A Nanobody Against an Avidin-Family Protein, Worked Through Edit by Edit

What are we trying to hold on to? The target is an avidin-family protein from Legionella wadsworthii, and the sequence used here may be only one domain of it. The avidin family is best known for proteins that bind biotin very tightly.

Target sequence: MKKYLFVIALFAGSSVFAQSNKSINIEGDYNCTGTEHDTKAKFTCDESIKKTGETYAFTAKCNDGTSFTGTGIYDLKQHQLSIAFRNNRNMEEIGISVKSMRQDGQMIGKWTNLDKSTIGHTTCIKQKT

The binder is a nanobody, a single antibody domain that reaches its target mainly through three loops, CDR1, CDR2 and CDR3. Both chains are numbered sequentially from their first residue, not by an antibody scheme.

Starting nanobody: EVQLQASGGGLVQAGGSLRLSCAASGSDVLFSITAWYRQSPGKERELVAKSAGKSITYADSVKGRFTISNDAAKNTVDLQMNSLKPEDTAVYYCNANIADVDDPRFELYNVWGQGTQVTVSS

Structure prediction before any mutation:
Amino acid sequence: MKKYLFVIALFAGSSVFAQSNKSINIEGDYNCTGTEHDTKAKFTCDESIKKTGETYAFTAKCNDGTSFTGTGIYDLKQHQLSIAFRNNRNMEEIGISVKSMRQDGQMIGKWTNLDKSTIGHTTCIKQKT
Amino acid sequence: EVQLQASGGGLVQAGGSLRLSCAASGSDVLFSITAWYRQSPGKERELVAKSAGKSITYADSVKGRFTISNDAAKNTVDLQMNSLKPEDTAVYYCNANIADVDDPRFELYNVWGQGTQVTVSS
Repeated sequence: MKKYLFVIALFAGSSVFAQSNKSINIEGDYNCTGTEHDTKAKFTCDESIKKTGETYAFTAKCNDGTSFTGTGIYDLKQHQLSIAFRNNRNMEEIGISVKSMRQDGQMIGKWTNLDKSTIGHTTCIKQKT
Repeated sequence: EVQLQASGGGLVQAGGSLRLSCAASGSDVLFSITAWYRQSPGKERELVAKSAGKSITYADSVKGRFTISNDAAKNTVDLQMNSLKPEDTAVYYCNANIADVDDPRFELYNVWGQGTQVTVSS
């Protein structure tokens, strides 16, 4: 019993290293297009993602003049950033977003506001510096 | 199944203008990277214009004469073509990365439109 576990540990080490090479640099500025969760009306935002420790700072400035700030947690295995955010001028407008991050700088996501039962969508493109 | 429909081609005299439009049909979508390509007889398909967020790229041969624009609200990708030359004669194709908002998976995939003929006479 214990002998086969020792051999598996050597092989498992190689598999773990292969999976850990899937890192994506998600920090940057993004141009995003999305749909409202209720009306499906289209909107655009300039979004920013910056690492601040174990979490990420999120900001958005949208074409209607609204702006948002938030905090995200990144799942390395799923390549997903989960964000809680709020409107900078209306602290009761709180939402969540889940973004799927791609190595090519494109991302897609779903979002909603607190206490809502409908989902909006986004597509984003990382901008060059 | 989302499809792209290109329109606005035709016959025009040199120096004239045309506006091509590419519309998604079959579902509501969000665009990501969008582009126009063209292919002349006996030549390979070439990039004409590409839009990636605020980053826009034009082929040198069309720069200053052609303008790509996206309207997220209308689900269209347009190509305004001004000061047309006989060398612009080609079949024009739109291409876009799209995500279908009605698909529960909501994944990003690439779609080509059917071509629209542009013919510029001297």

What does the target offer at its site? Mostly strands, with Gln127 and Lys128 in a loop at the edge. Much of the surface is basic: Lys40, Lys42, Arg102, Lys110, Lys126 and Lys128. Asp46 is the one acid. Between the charges lie small or polar residues such as Thr33, Gly34, Thr35, Gln106, Thr122 and Thr123, and two greasy ones, Ile108 and Ile125.

How does the starting nanobody meet it? In CDR1, Asp28 forms a salt bridge with target Lys42, and Leu30 lies against a broad group of target residues. In CDR2, Lys54 pairs with target Asp46. In CDR3, Phe106 and Leu108 cover target Ile108. Every structure and every outcome that follows is a computer prediction, and none has been measured in a laboratory.

At each step, edits are made to the best design so far, which we call the baseline. Begin with the residue that has the most neighbors. Binder Leu30, in CDR1, touches target Thr33, Gly34, Thr35, Lys42, His121, Thr122 and Thr123. What if it becomes its own isomer, through L30I? The edit underperforms by a wide margin in silico, and the baseline stays. Ile30 keeps target Thr35, His121, Thr122 and Thr123 but loses Thr33, Gly34 and Lys42, while binder Ala99 gains a contact with target Ile108. The two side chains are equally greasy, so the likely problem is shape: branched differently, isoleucine seems to cover less of this surface.

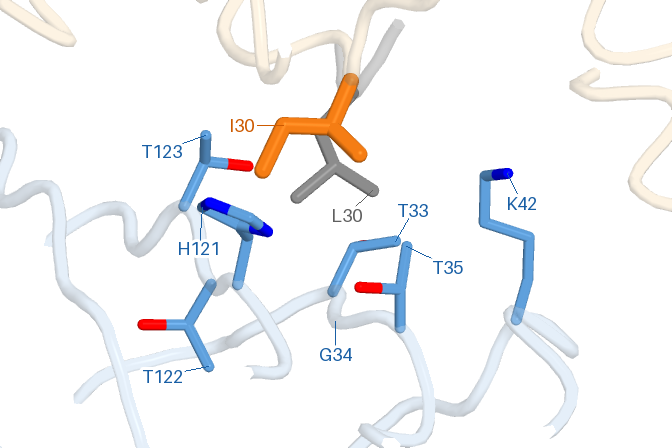
Close-up of L30I, with the old side chain in gray, the new one in orange and target residues Thr33, Gly34, Thr35, Lys42, His121, Thr122 and Thr123 in blue. Here and below, any dashes link polar atoms that lie close in one sampled model; the discussion ignores those that don't recur across predictions.

Now move to CDR3. Binder Leu108 rests against target Arg102, Gln106 and Ile108. Can a proline do that work, as in L108P? It is predicted to diminish binding, clearly though not drastically, and the baseline is unchanged. Pro108 still meets target Ile108, but not Arg102 or Gln106. Nearby, binder Glu107 gains a salt bridge with target Arg102 and binder Phe106 reaches target Thr123, while the backbone bonds from binder Phe31 to target Thr123 and from binder Pro104 to target Lys110 disappear. Proline is smaller and stiffer than leucine, which probably costs more here than the new salt bridge returns.

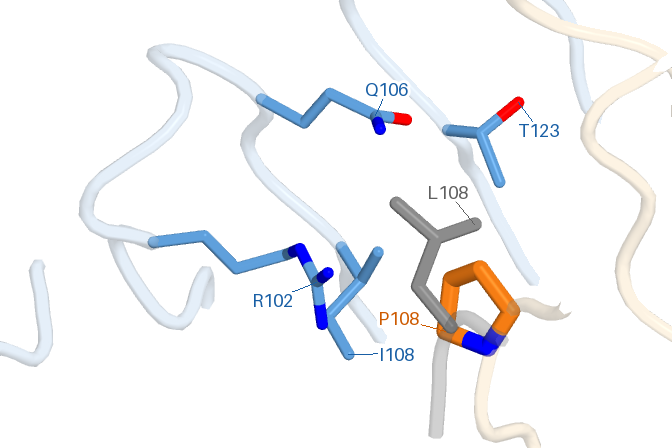
Close-up of L108P, with target residues Arg102, Gln106, Ile108 and Thr123.

What if three positions change together, as D28P + E107D + L108F? In the baseline, binder Asp28 pairs with target Lys42, binder Glu107 only grazes target Ile108, and binder Leu108 has the three contacts just described. The combination falls far short of the baseline in silico and is set aside. The model no longer places the nanobody with any assurance, so there are no new contacts to read. Losing the acid at 28 removes a charge partner for target Lys42, which may contribute, but the three edits cannot be separated.

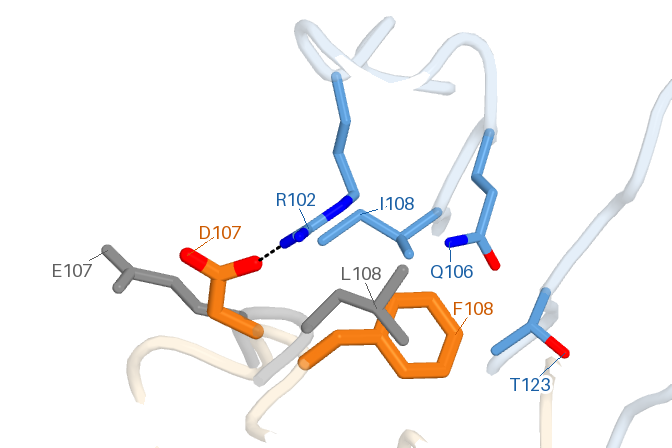
Close-up of L108F and E107D, with target residues Arg102, Gln106, Ile108 and Thr123.

Another trio: F31L + K54R + S55D. Binder Phe31, in CDR1, uses its backbone to bond with target Thr123. Binder Lys54, in CDR2, makes a salt bridge with target Asp46 and a backbone bond to target Gln127. Binder Ser55 has only a glancing contact with target Gln127. Is this trio a help or a hindrance? It outperforms the baseline in silico and becomes the new baseline. Leu31 and Arg54 keep the bonds of the residues they replace. Asp55 now lies against target Gln127 and Lys128, and its side chain hydrogen-bonds to the backbone of Lys128. Binder Ala52 gains a backbone bond to target Gln127, while the Asp28 salt bridge and the Pro104 backbone bond are lost. An acid beside a lysine is a sensible match, though the credit belongs to the trio as a whole.

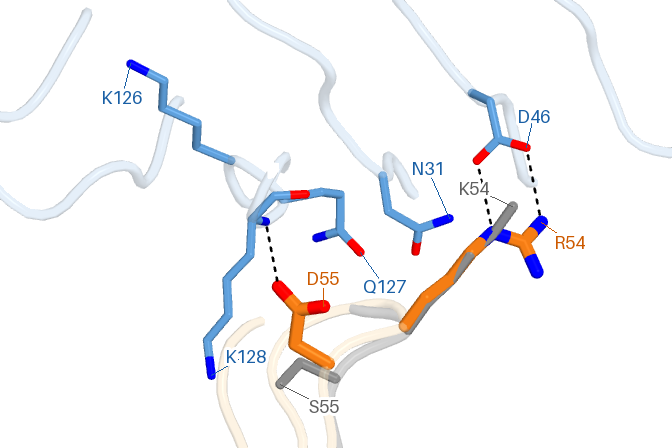
Close-up of K54R and S55D, with target residues Asn31, Asp46, Lys126, Gln127 and Lys128.

Does position 55 need that acid, or would a large aromatic ring serve? The edit is D55Y, and it replaces the contacts with target Gln127 and Lys128 just described. It underperforms badly in silico, so Asp55 remains in the baseline. Tyr55 touches only target Lys128. Three backbone bonds also go: binder Leu31 to target Thr123, Ala52 to Gln127 and Ala72 to Lys42. Tyrosine is bulkier and lacks aspartate's negative charge, and either difference could explain the drop.

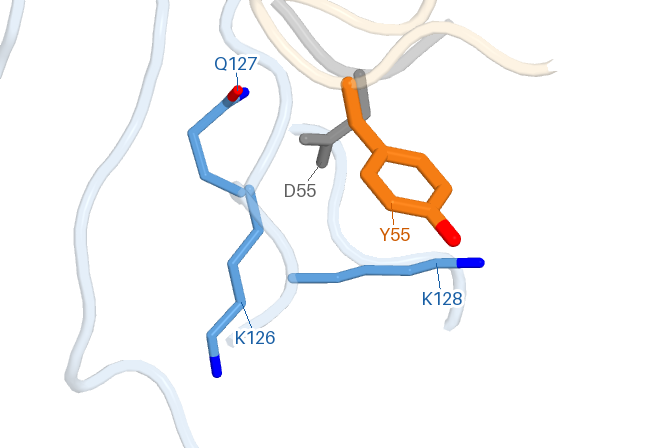
Close-up of D55Y, with target residues Lys126, Gln127 and Lys128.

Binder Val101, in CDR3, touches a single target residue, His121. Does it matter whether that contact is greasy or polar? Try V101N. The edit performs about level with the baseline in silico, and the baseline keeps its valine. Asn101 lies against the same histidine. The two side chains are similar in size, and histidine can sit beside polar and nonpolar groups alike, so this spot seems indifferent to the exchange.

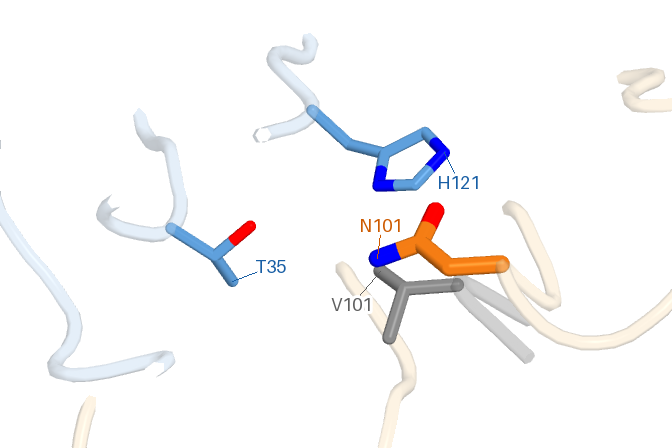
Close-up of V101N, with target residues Thr35 and His121.

Binder Val29, in CDR1, meets target Lys42 through its backbone alone. Should the side chain then be free to change, as in V29L? The prediction says otherwise: the edit is expected to diminish binding severely, and the baseline holds. The nanobody loses its dependable placement on the target. The listed contacts do not explain this, since the bond is not made by the side chain. Leucine's extra size may disturb the loop, but that is only a guess.

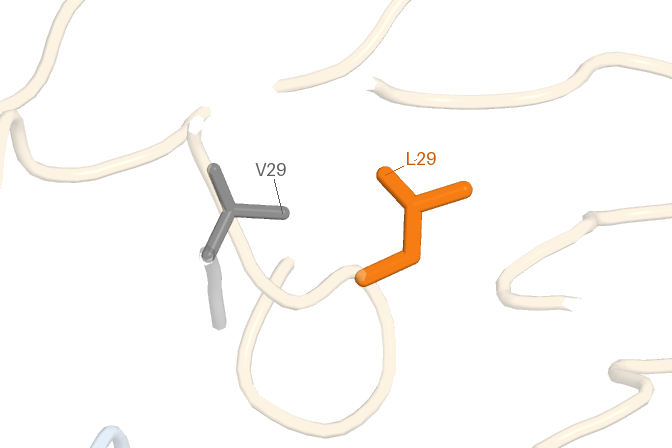
Close-up of V29L laid onto the earlier design's pose, with no target residue close enough to be drawn.

Binder Ile33 sits at the end of CDR1 against target Gln106 and Ile125. We have seen leucine exchanged for isoleucine; what about the reverse, I33L? It underperforms in silico, by a plain margin rather than a huge one, and is not carried forward. Leu33 has only faint contact with the same two target residues. Binder Ala52 picks up target Ile125, but the Leu31 backbone bond to target Thr123 is lost. Greasiness hardly changes, so shape is again the likely reason.

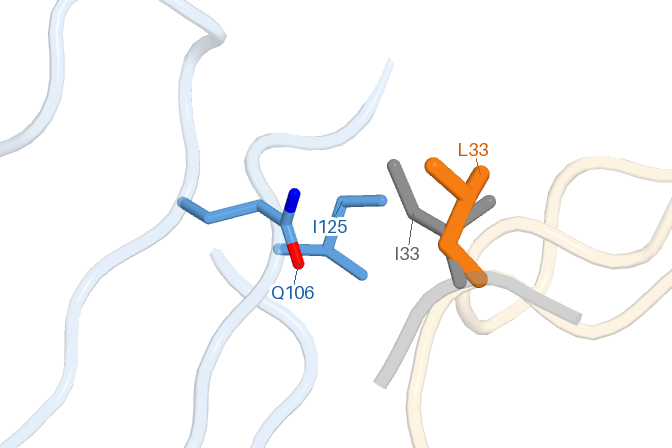
Close-up of I33L, with target residues Gln106 and Ile125.

Next to it, binder Ser32 hydrogen-bonds to target Gln106. What follows if proline takes its place, as S32P? The edit is predicted to diminish binding heavily, and the baseline is kept. Pro32 touches target Thr123 instead. Around it, binder Leu30 loses target Thr35, binder Leu31 loses its backbone bond to target Thr123, and binder Asp55 loses target Gln127. Proline's side chain cannot hydrogen-bond, which would leave the polar glutamine without its partner.

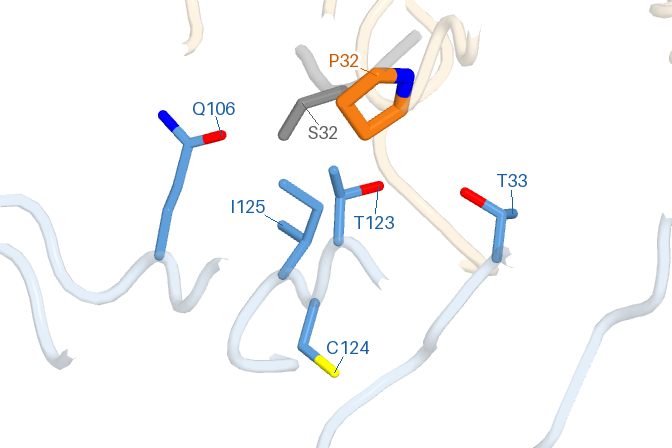
Close-up of S32P, with target residues Thr33, Gln106, Thr123, Cys124 and Ile125.

Binder Gly53, in CDR2, makes only slight contact with target Asn31, Ile125 and Gln127. Is this empty space waiting for a long, charged side chain? The edit is G53R. It falls far below the baseline in silico and is dropped. The model gives no trustworthy position for the altered nanobody. Glycine has no side chain and arginine has one of the largest, so the simplest reading is that there is too little room.

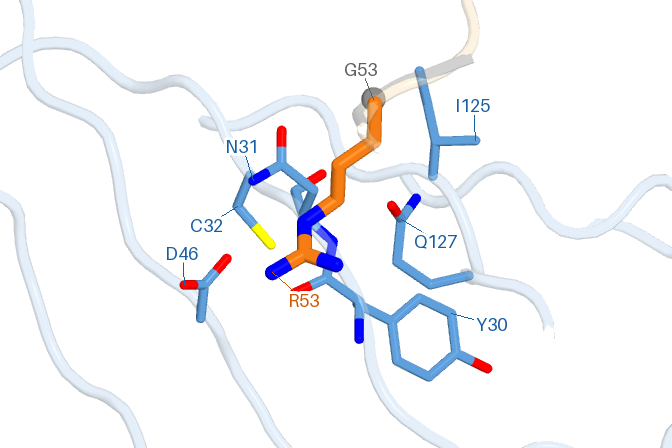
Close-up of G53R laid onto the earlier design's pose, with target residues Tyr30, Asn31, Cys32, Asp46, Ile125 and Gln127.

Return to binder Leu30, which in the current baseline touches target Thr33, Gly34, Thr35, Lys42, His121, Thr122 and Thr123. With a lysine among those neighbors, might an acid do better? Consider L30E. It underperforms by a large margin in silico, and the leucine stays. The predicted placement becomes unreliable, so no new contact with target Lys42 can be claimed. A charged side chain pays a price for leaving water, and most of these neighbors offer it no opposite charge.

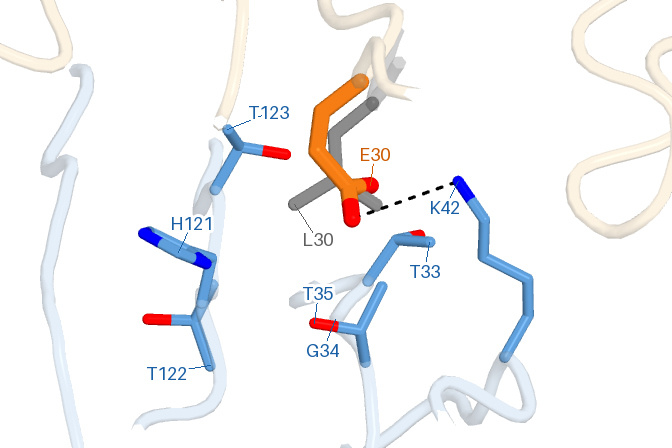
Close-up of L30E, with target residues Thr33, Gly34, Thr35, Lys42, His121, Thr122 and Thr123.

What of the opposite charge at 30, with two CDR2 edits alongside: L30K + G53S + D55E? The baseline has Leu30 in its broad contact, Gly53 barely meeting the target, and Asp55 engaged with target Gln127 and Lys128. The trio is predicted to diminish binding greatly, and the baseline is untouched. Again the model offers no settled placement. A lysine at 30 would face target Lys42, like charge against like, which may be part of the trouble, but the step cannot divide the blame.

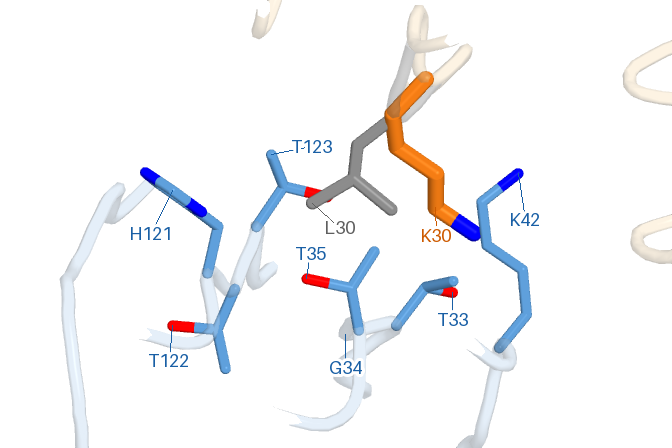
Close-up of L30K laid onto the earlier design's pose, with target residues Thr33, Gly34, Thr35, Lys42, His121, Thr122 and Thr123.

Binder Asp28 no longer has its salt bridge; in the current baseline it just brushes target Lys40. Should an acid so close to lysines be kept, or given up for a greasy residue, as in D28L? The edit outperforms the baseline in silico and becomes the new baseline. Leu28 lies against target Thr35 and Lys40, and binder Ser32 gains target Ile125. Binder Leu30 gives up target Thr35, and the Leu31 backbone bond to target Thr123 goes. Leucine probably gains by covering more nonpolar surface, including the carbon chain of a lysine, than the loosely engaged acid did.

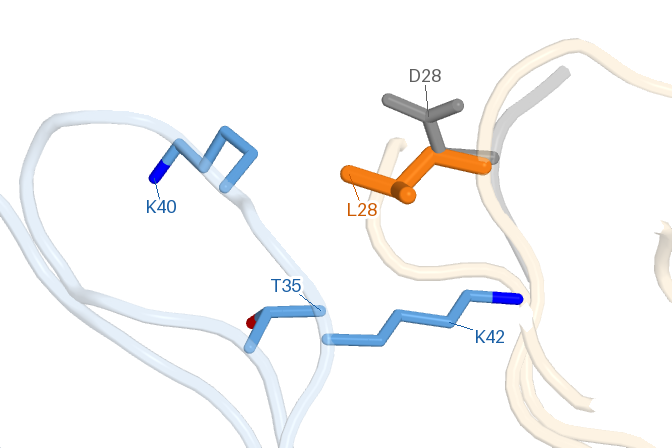
Close-up of D28L, with target residues Thr35, Lys40 and Lys42.

Binder Leu30 now touches target Thr33, Gly34, Lys42, His121, Thr122 and Thr123. Would a larger greasy side chain, an aromatic one, fill the place better? The edit is L30F. It trails the baseline by a long way in silico, and Leu30 stays. Phe30 reaches target Thr35 but loses Lys42 and Thr122, and binder Ser32 loses target Ile125. A flat, rigid ring is bulkier than leucine and seems to fit this surface less well.

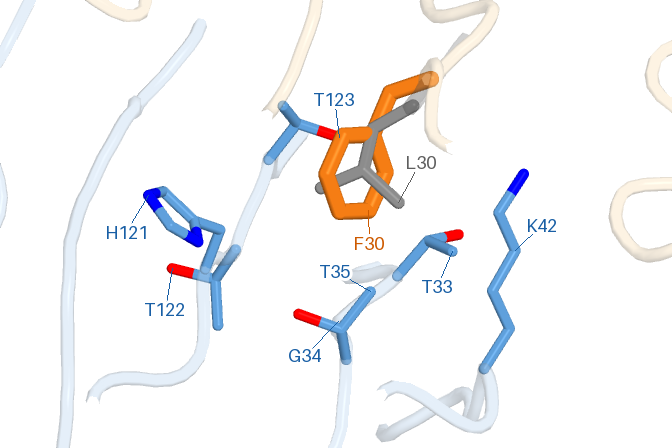
Close-up of L30F, with target residues Thr33, Gly34, Thr35, Lys42, His121, Thr122 and Thr123.

Binder Asn97, at the start of CDR3, hydrogen-bonds to target Gln106. If a near twin in size brings a negative charge, as in N97D, does anything change? The edit is predicted to boost binding, and it joins the baseline. Asp97 keeps the hydrogen bond to target Gln106, so the contacts alone do not explain the gain. One possibility is that an added negative charge suits a site this rich in lysine and arginine.

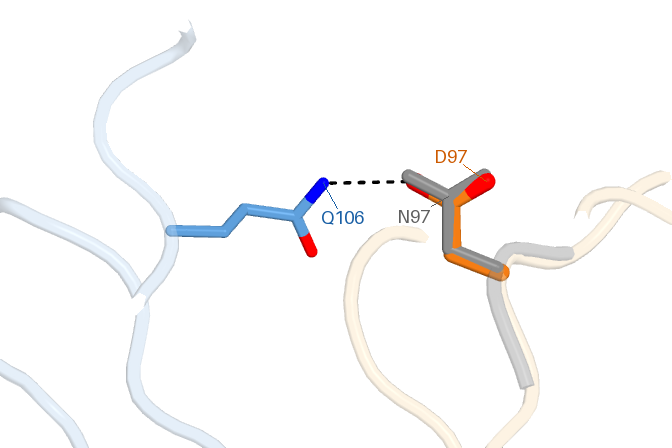
Close-up of N97D, with target residue Gln106.

Where does that leave us? The best design carries D28L + F31L + K54R + S55D + N97D, and it outperforms the starting nanobody by a large margin in silico.

Final nanobody: EVQLQASGGGLVQAGGSLRLSCAASGSLVLLSITAWYRQSPGKERELVAKSAGRDITYADSVKGRFTISNDAAKNTVDLQMNSLKPEDTAVYYCNADIADVDDPRFELYNVWGQGTQVTVSS

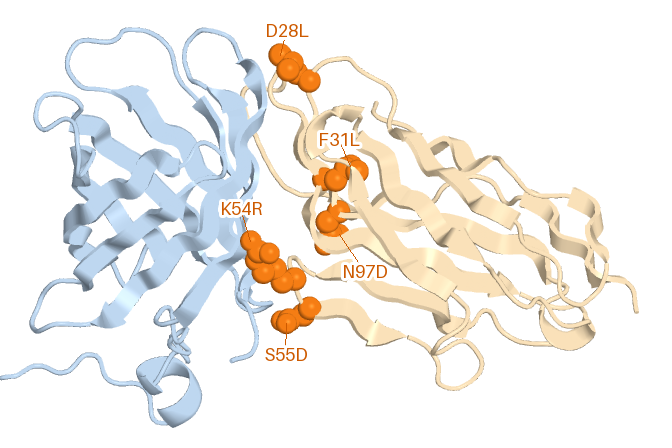
The whole final complex, with the target in pale blue, the binder in pale orange and the side chains that differ from the start as orange spheres.

So what does this target want from a binder? The predictions favor a greasy center in CDR1. Position 30 wants leucine itself: isoleucine, phenylalanine and glutamate all fare much worse there, and lysine fails in company. Position 28 favors leucine over aspartate, and position 33 favors isoleucine over leucine. Position 29 is best left as valine, for reasons the contacts do not show. Position 32 favors a small polar serine that can bond to target Gln106, not proline.

In CDR2, the predictions favor a basic residue at 54 to pair with target Asp46, and aspartate at 55 beside target Lys128. Arginine 54 and aspartate 55 arrived together with leucine 31, so their separate worth is unknown, though tyrosine at 55 is clearly disfavored. Glycine at 53 should stay small; arginine there is strongly disfavored.

In CDR3, leucine at 108 serves better than proline, aspartate at 97 better than asparagine, and position 101 accepts valine or asparagine alike. The broader lesson is to match shape closely where the contact is greasy, to place acids where they can engage the target's basic edge, and to avoid bulk, proline or charge where the fit is already close.